The starting design was a nanobody modelled against the photosystem reaction center subunit H of Sphingomonas oleivorans, with all three CDR loops touching the target. Nothing was measured in a lab: the structures and every outcome were computed.

Target sequence: MPTDAPSAPPPSAPSHATKPTSRLVASDRVEGAAVYARDGHKLGTVRSFIIDRISGQIVFVVMSVGGFLGLGQKYHPLPWDMLAYDEFKDGYVINFDLDMLHGSPSYRPDDAPEFDEAYGQRIATYYMPSRKADY

Starting nanobody: QVQLQESGGGLVQPGGSLRLSCAASGSISSIYRTGWYRQTPGNQRELVATIYANGYTAYADSLKGRFTISRENAENTVYLQMNSLKPEDTAIYYCKYTKFGRGLGLISYWGQGTQVTVSS

Here is the predicted structure of the unmutated complex.
């Protein structure tokens, strides 16, 4: 039986996230990406990152949830390491349900909090039980 | 630890059908998706079909509806129905089980593979 198709895709100009298994991704490919709950329900989209300026690590991702014609949106910071990329959906999935998101710390776009250590710890503590649930 | 038992492979004539099974056991809570992949010698594994915990499915474009993935929830078993088989479908077929890990990402487990051979 003959070998049919070449395995390599044609070159593409747009994406800098090169493969589903790559450890590296350009931030502009994450911003705007859809975020899904584990049951497949779309929760929102990635808005921005919170980066530790000393270490360079991304600590939180800010998700935009809700809104109608740009009104009523809420921003929900999540620990970045709770997102896993799904290449088939070209988006991210998180390991918690909608009720967890609804109770999480959030803010309106025009009323952002100071992202200090206390606020960061509040976010991290809120999500700590979900990070342990699968054992 | 997740254990996968694949079955259903074998030799079949062109135009025939086979049904592959992948039964999962062990630490199988928090399943995210289960998929079938195939590999020919000298090539990378390629996606055939995947099914998510909520029932959503995705297929490789080239299969054109000849293959159907399904899941028996009570048995933690995922099936791949392969119809109208062609010689180019000859490959080792692998089950890949993907779950949420303790930390945060997705963890995948592979089965041992089952041979499908389509020849006259």
């Amino acid at each position: 039986m003959p070998t049919d198709a070449p395995s390599a895709p044609p070159p593409s100009a747009p994406s800098h996230a090169t493969k589903p298994t790559s450890r590296l991704v350009a931030s502009d490919r994450v911003e705007g990406a859809a975020v899904y709950a584990r049951d497949g329900h779309k929760l929102g989209t990635v808005r921005s990152f919170i980066i530790d300026r000393i270490s360079g690590q991304i600590v939180f991702v800010v998700m935009s949830v809700g809104g109608f014609l740009g009104l009523g949106q809420k921003y929900h910071p999540l620990p970045w390491d709770m997102l896993a990329y799904d290449e088939f959906k070209d988006g991210y999935v998180i390991n918690f349900d909608l009720d967890m998101l609804h109770g999480s710390p959030s803010y309106r776009p025009d009323d952002a909090p100071e992202f200090d250590e206390a606020y960061g710890q509040r976010i991290a503590t809120y999500y700590m039980p979900s990070r342990k649930a699968d054992y | 630890q997740v254990q996968l038992q694949e079955s259903g492979g074998g030799l079949v004539q062109p135009g025939g059908s086979l049904r592959l099974s992948c039964a999962a056991s062990g630490s199988i809570s928090s399943i995210y998706r289960t998929g079938w992949y195939r590999q020919t010698p000298g090539n990378q594994r390629e996606l055939v079909a995947t099914i998510y915990a909520n029932g959503y499915t995705a297929y490789a474009d080239s299969l054109k509806g000849r293959f159907t993935i399904s899941r028996e929830n009570a048995e933690n078993t995922v099936y791949l129905q392969m119809n109208s088989l062609k010689p180019e479908d000859t490959a080792i077929y692998y089950c890949k089980y993907t779950k949420f890990g303790r930390g945060l990402g997705l963890i995948s487990y592979w089965g041992q593979g089952t041979q499908v051979t389509v020849s006259s």

Residues are numbered sequentially along each chain, without an antibody numbering scheme. The binder's Y32 and Y52 hydrogen-bonded to target D86, while its R33 formed salt bridges with target D86 and E87. Binder R33, L47 and T50 surrounded target F88, and binder N54 bonded to the backbone of target D39. From CDR3, F100 lay against target R38, V93, I94 and N95. Each variant was built on the best design so far, the working design, and compared with it.

S29Y in CDR1 with G103L in CDR3 was predicted to bind worse. Neither original residue had a steady target contact, and the variant could not be placed with confidence. Added bulk or lost glycine flexibility may have disturbed the loops.

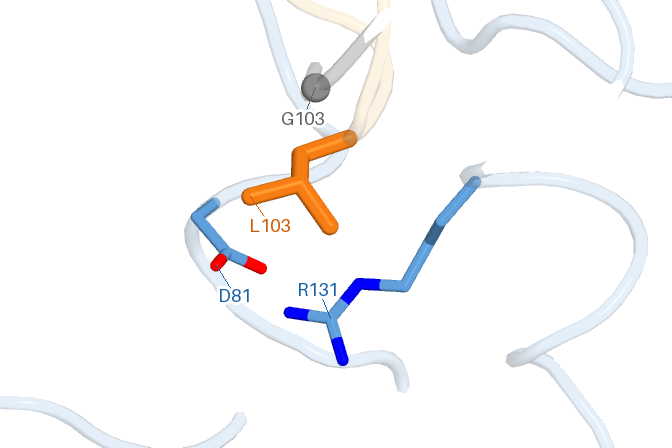
G103L overlaid on the earlier pose near target D81 and R131, with the old side chain gray, the new one orange and target residues blue. Only one of the repeated predictions is pictured each time, with dashes for its possible hydrogen bonds; the text goes by what most predictions agree on, which may be fewer bonds.

R33S with Y52F also scored below the starting design, and gave no reliable pose. Serine cannot reproduce the arginine's salt bridges, and phenylalanine lacks tyrosine's hydroxyl, so the pair plausibly left target D86 short of partners.

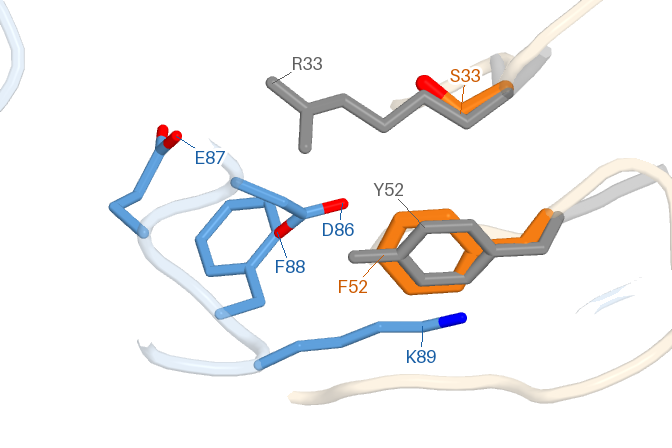
R33S and Y52F overlaid on the earlier pose beside target D86, E87, F88 and K89.

With S30N in CDR1 and Y52E in CDR2, the modelled interface improved. Y52 had rested on target D86 and K89, and the glutamate now formed a salt bridge with that lysine. N30 brushed target R38 and N95, where serine had made no steady contact. As the pose shifted, binder R33 lost its bridge to target E87 and came near the like charge of K89. The new charge pair is a likely contributor, though neither edit was tested alone. Both entered the working design.

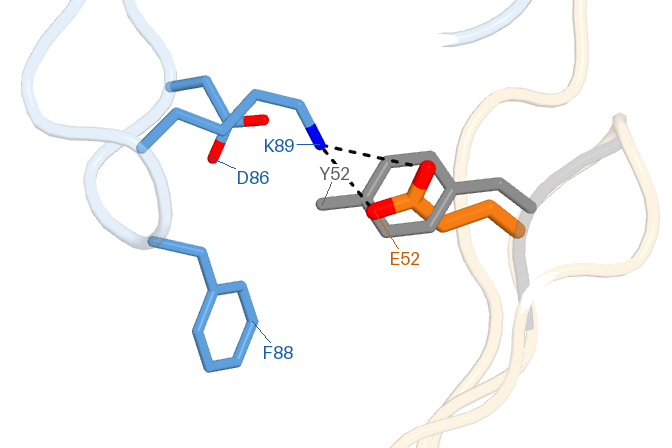
Y52E beside target D86, F88 and K89.

F100Y was expected to be a much weaker binder. The phenylalanine had nestled among target R38, A84, V93, I94 and N95, and one added hydroxyl left no confident pose. This partly hydrophobic site may lack room or a bonding partner for a polar tip.

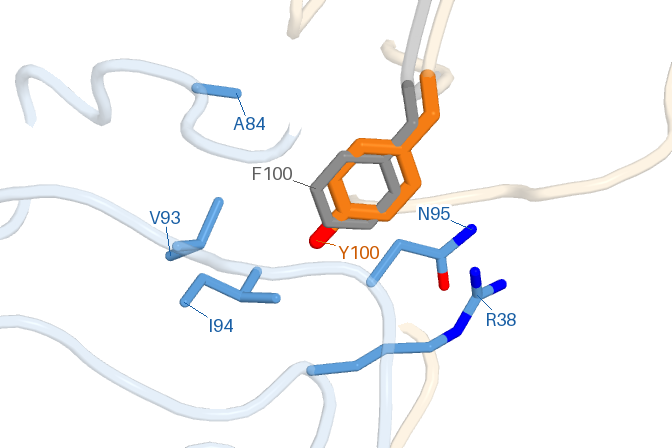
F100Y overlaid on the earlier pose among target R38, A84, V93, I94 and N95.

Y32F left predicted binding about the same and was not kept. In a shifted pose the ring still packed against target V93 but lost its contacts with D86, including the hydrogen bond. The hydroxyl therefore seemed dispensable in this design.

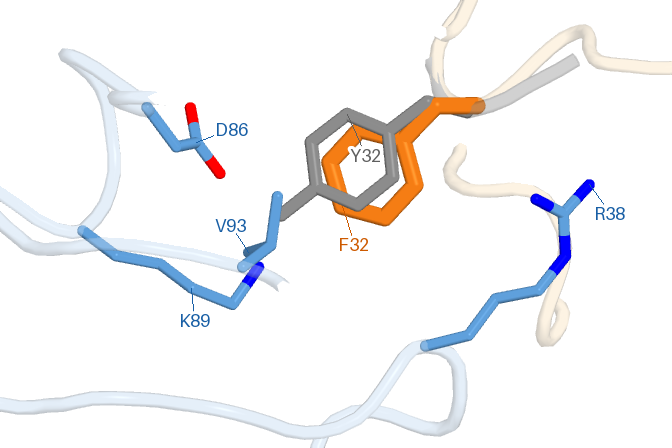
Y32F near target R38, D86, K89 and V93, with the old binder overlaid on the new pose.

Combining R33K with L104F in CDR3 was predicted to diminish binding sharply. R33 had bridged to target D86 and lain against F88, L104 had touched target W80, and the variant had no dependable placement. Lysine keeps the charge but lacks arginine's flat, multiply bonding head, while phenylalanine adds bulk. Either could have been responsible.

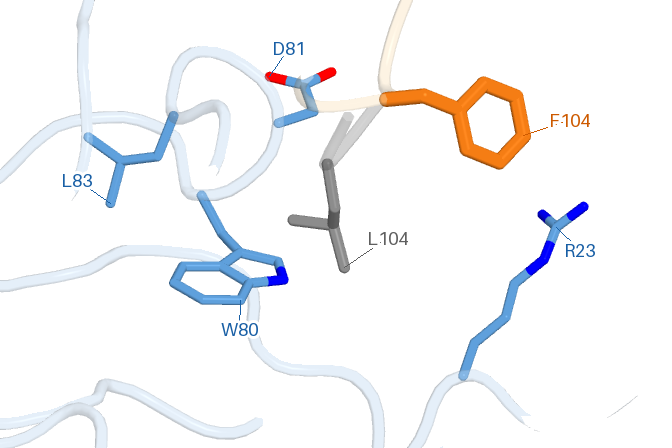
L104F overlaid on the earlier pose near target R23, W80, D81 and L83.

The CDR2 pair A53Y and N54S was predicted to boost binding greatly. Alanine had made no steady contact, whereas Y53 packed against target R38, and aromatic rings generally pair well with arginine. S54 stayed against target D39 without asparagine's backbone bond. The pose shifted, with binder Y32 gaining packing on R38 while losing it on D86, and binder N30 bonding to the backbone of target D134. Fuller coverage of R38 may explain the gain. Both edits were carried forward.

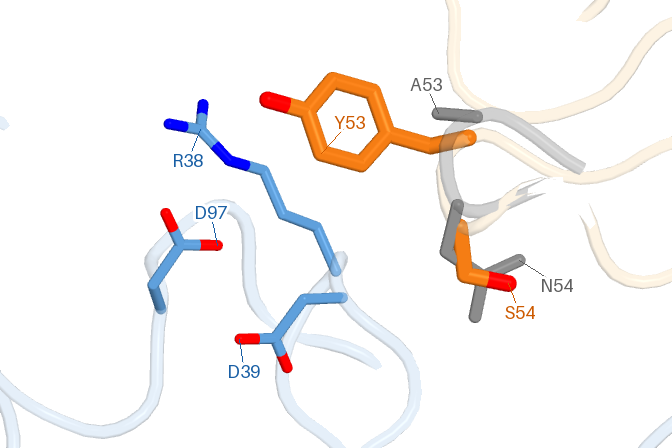
A53Y and N54S near target R38, D39 and D97, with the old binder overlaid on the new pose.

I31W in CDR1 scored above the working design and was adopted. The pose moved, but neither isoleucine nor tryptophan touched the target steadily, so the contacts do not explain the result.

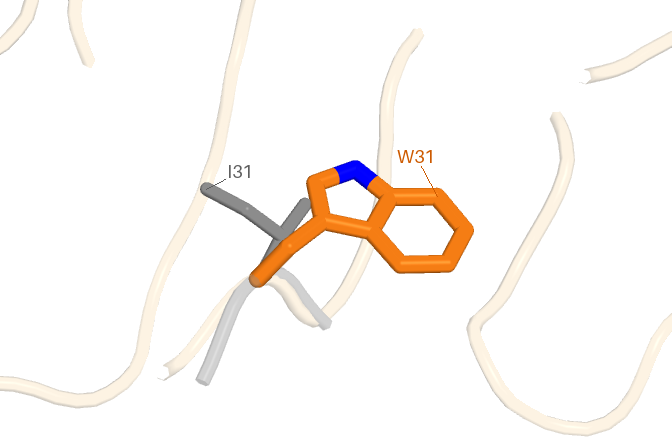
I31W, with no target residue close enough to be drawn.

The modelled interface deteriorated with S29I and Y32V. Y32 had packed on target R38 and V93 and bonded to D86, but valine only grazed R38 and D86. New backbone hydrogen bonds from binder I29 and W31 to R38 apparently did not make up for the missing ring.

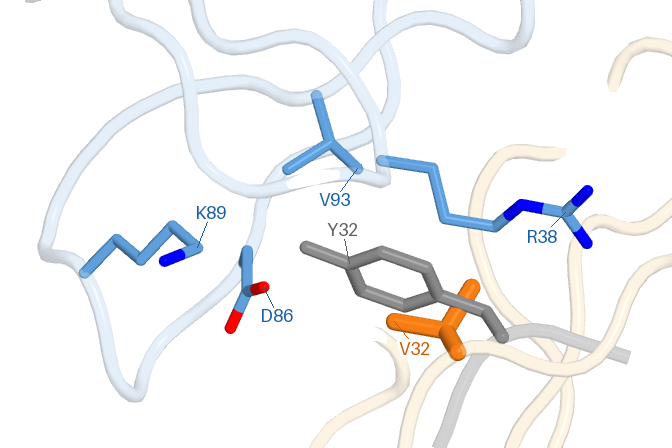
Y32V among target R38, D86, K89 and V93.

Y32L on its own was predicted to bind far worse, with no trustworthy pose. Since phenylalanine had been tolerated earlier, the position probably needed a flat aromatic ring against target R38 and V93, which a branched hydrophobic chain could not imitate.

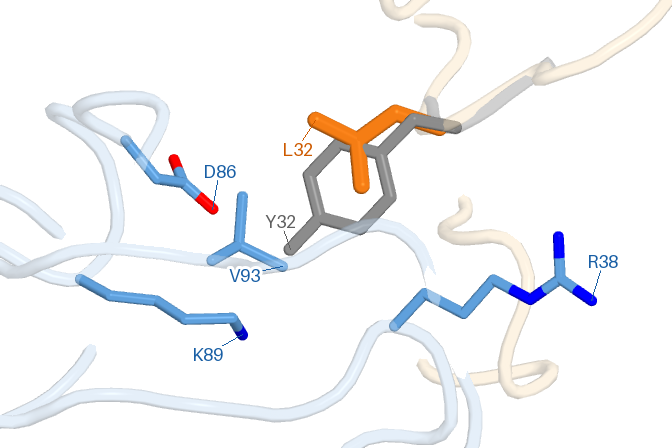
Y32L overlaid on the earlier pose near target R38, D86, K89 and V93.

Y32E with G101P in CDR3 scored far below the working design, and its placement was uncertain. Glutamate removed the ring and risked repulsion from target D86. Proline constrains the backbone at a position where glycine had hydrogen-bonded to target Y135. Their effects could not be separated.

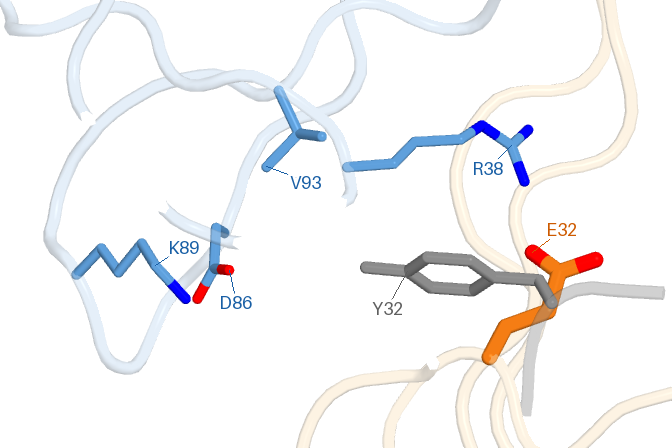
Y32E near target R38, D86, K89 and V93.

Y53I with S54K was expected to be a weaker binder. The new side chains still touched target R38 and D39 respectively, but the lysine formed no salt bridge with the aspartate. The pose shifted and binder N30 lost a hydrogen bond to target N95. Isoleucine may also have been a poorer partner for arginine than tyrosine was.

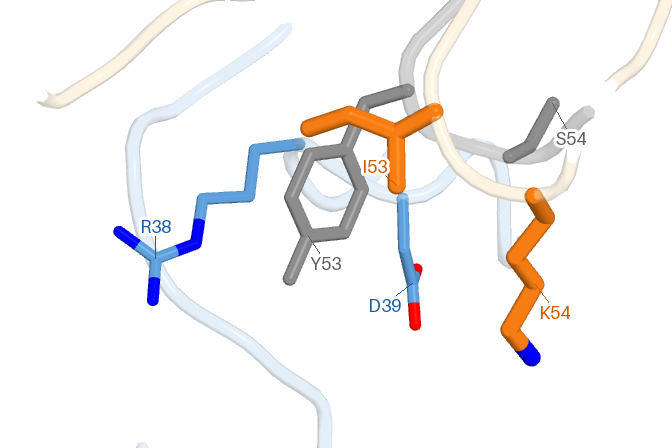
Y53I and S54K beside target R38 and D39, with the old binder overlaid on the new pose.

T98V in CDR3 made little difference to the prediction and was dropped. Neither side chain made steady contact. In the shifted pose, the backbone of binder S29 and W31 bonded to target R38 while framework L47 left target F88, changes that may have offset each other.

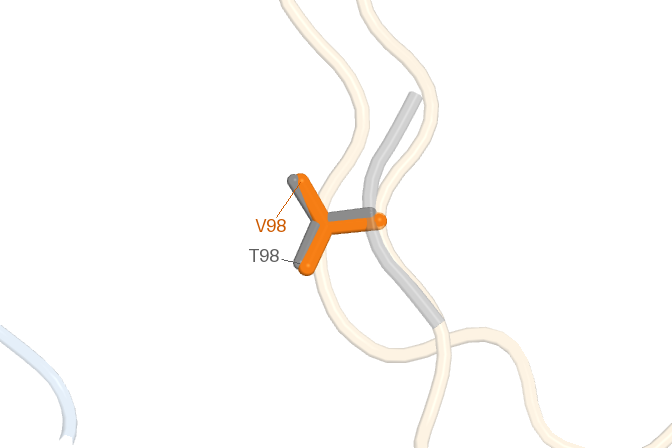
T98V, with no target residue near enough to be shown.

The CDR3 edits K96N and R102V scored about level with the working design, which stayed as it was. Position 96 lost a faint contact with target E87, and valine lay against target Y135 as arginine had. The pose shifted and the same CDR1 backbone bonds to target R38 appeared. Neither positive charge seemed essential at this stage.

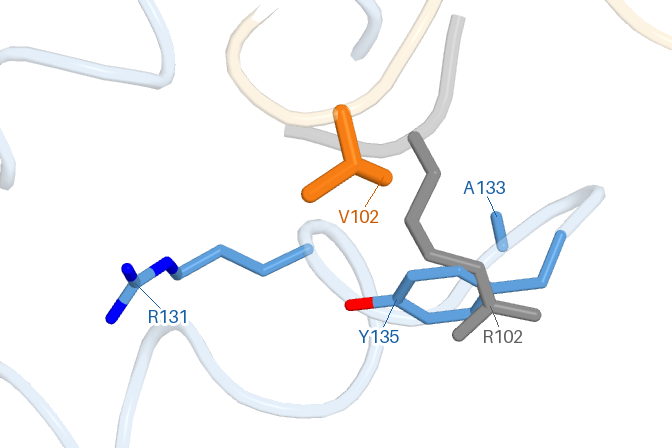
R102V near target R131, A133 and Y135, with the old binder overlaid on the new pose.

S29E with G101V was predicted to bind better. Neither new residue held a steady contact, so a light touch on target D134 and the glycine's backbone bond to target Y135 were lost. However, the pose shifted and binder R102 left Y135 to pack on target D81 and M82, forming a salt bridge with D81. The benefit may thus have come indirectly, by giving the arginine an acidic partner. Both edits were kept.

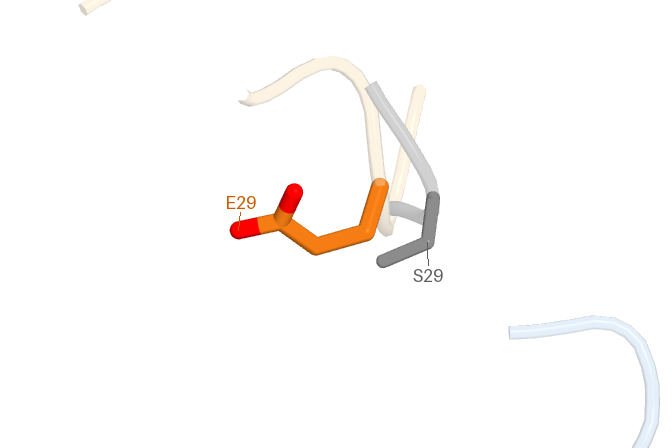
S29E, with the old binder overlaid on the new pose and no target residue close enough to be drawn.

T50V in CDR2 with F100S scored below the new working design. Valine preserved threonine's packing on target F88, but serine lost all of phenylalanine's contacts with target R38, A84, V93, I94 and N95. That vacated site was the likelier cause, even though binder Y32 regained packing on target D86 as the pose moved.

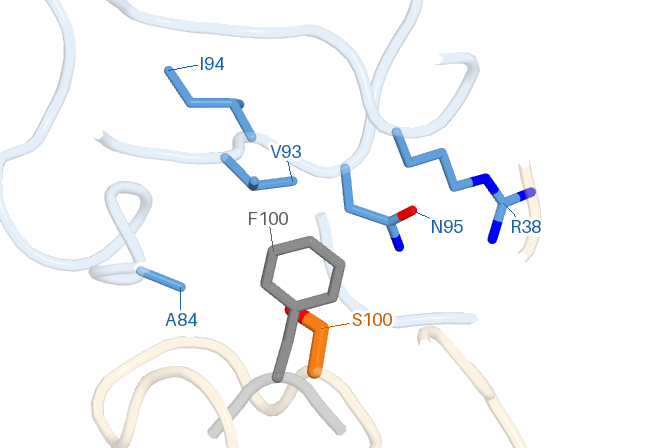
F100S near target R38, A84, V93, I94 and N95.

With N30F and R33S in CDR1, the modelled interface deteriorated badly and no confident pose emerged. Phenylalanine cannot replace the asparagine's hydrogen bond to target N95, and serine cannot form the arginine's salt bridge to target D86. Losing polar anchors is a plausible explanation.

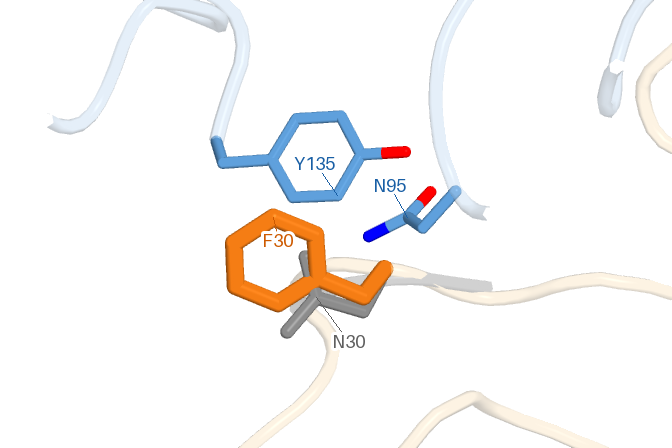
N30F overlaid on the earlier pose near target N95 and Y135.

G105A with Y109N, both in CDR3, was expected to be a far weaker binder. Alanine grazed target A84 as glycine had, and asparagine lost tyrosine's faint contact with target H16. Such small local changes hardly explain the drop, but the binder took a different pose, perhaps because the loop's shape had changed.

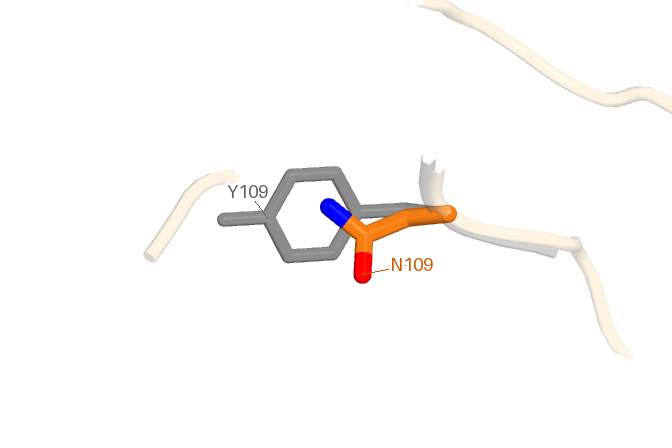
Y109N, with the old binder overlaid on the new pose and no target residue within drawing distance.

The best design overall carried S29E, S30N, I31W, Y52E, A53Y, N54S and G101V. It had a confidently modelled interface and was predicted to bind far better than the start.

Final nanobody: QVQLQESGGGLVQPGGSLRLSCAASGSIENWYRTGWYRQTPGNQRELVATIEYSGYTAYADSLKGRFTISRENAENTVYLQMNSLKPEDTAIYYCKYTKFVRGLGLISYWGQGTQVTVSS

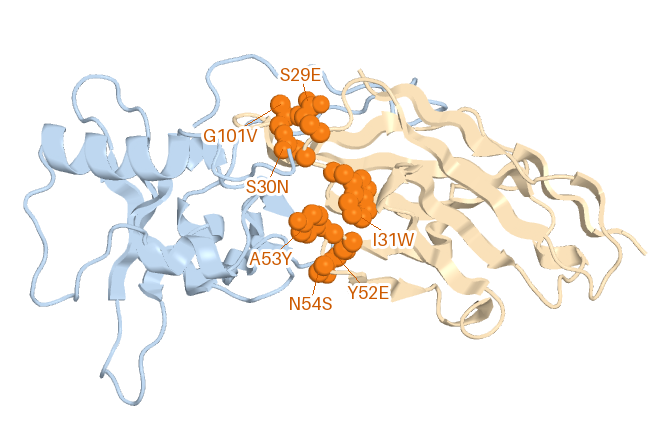
The final complex, with the target pale blue, the binder pale orange and side chains that differ from the start shown as orange spheres.

For this target, the predictions favor aromatic packing around R38 and V93: phenylalanine at binder position 100, tyrosine or possibly phenylalanine at 32, and probably tyrosine at 53. Around that core they favor complementary charges, with binder R33 facing target D86, E52 facing K89 and R102 facing D81. Binder N30 supplies a hydrogen bond to target N95, L47 and T50 cover target F88, and L106 lies over target A84, D86 and V93. Tryptophan at binder position 31 is preferred to isoleucine, for reasons that remain unclear.

The predictions argue most directly against tyrosine at binder position 100 and leucine at 32, each very costly as a single edit. Other non-aromatic residues at those positions, any replacement of R33, and changes to G105 and Y109 also look risky, although that evidence comes only from paired edits.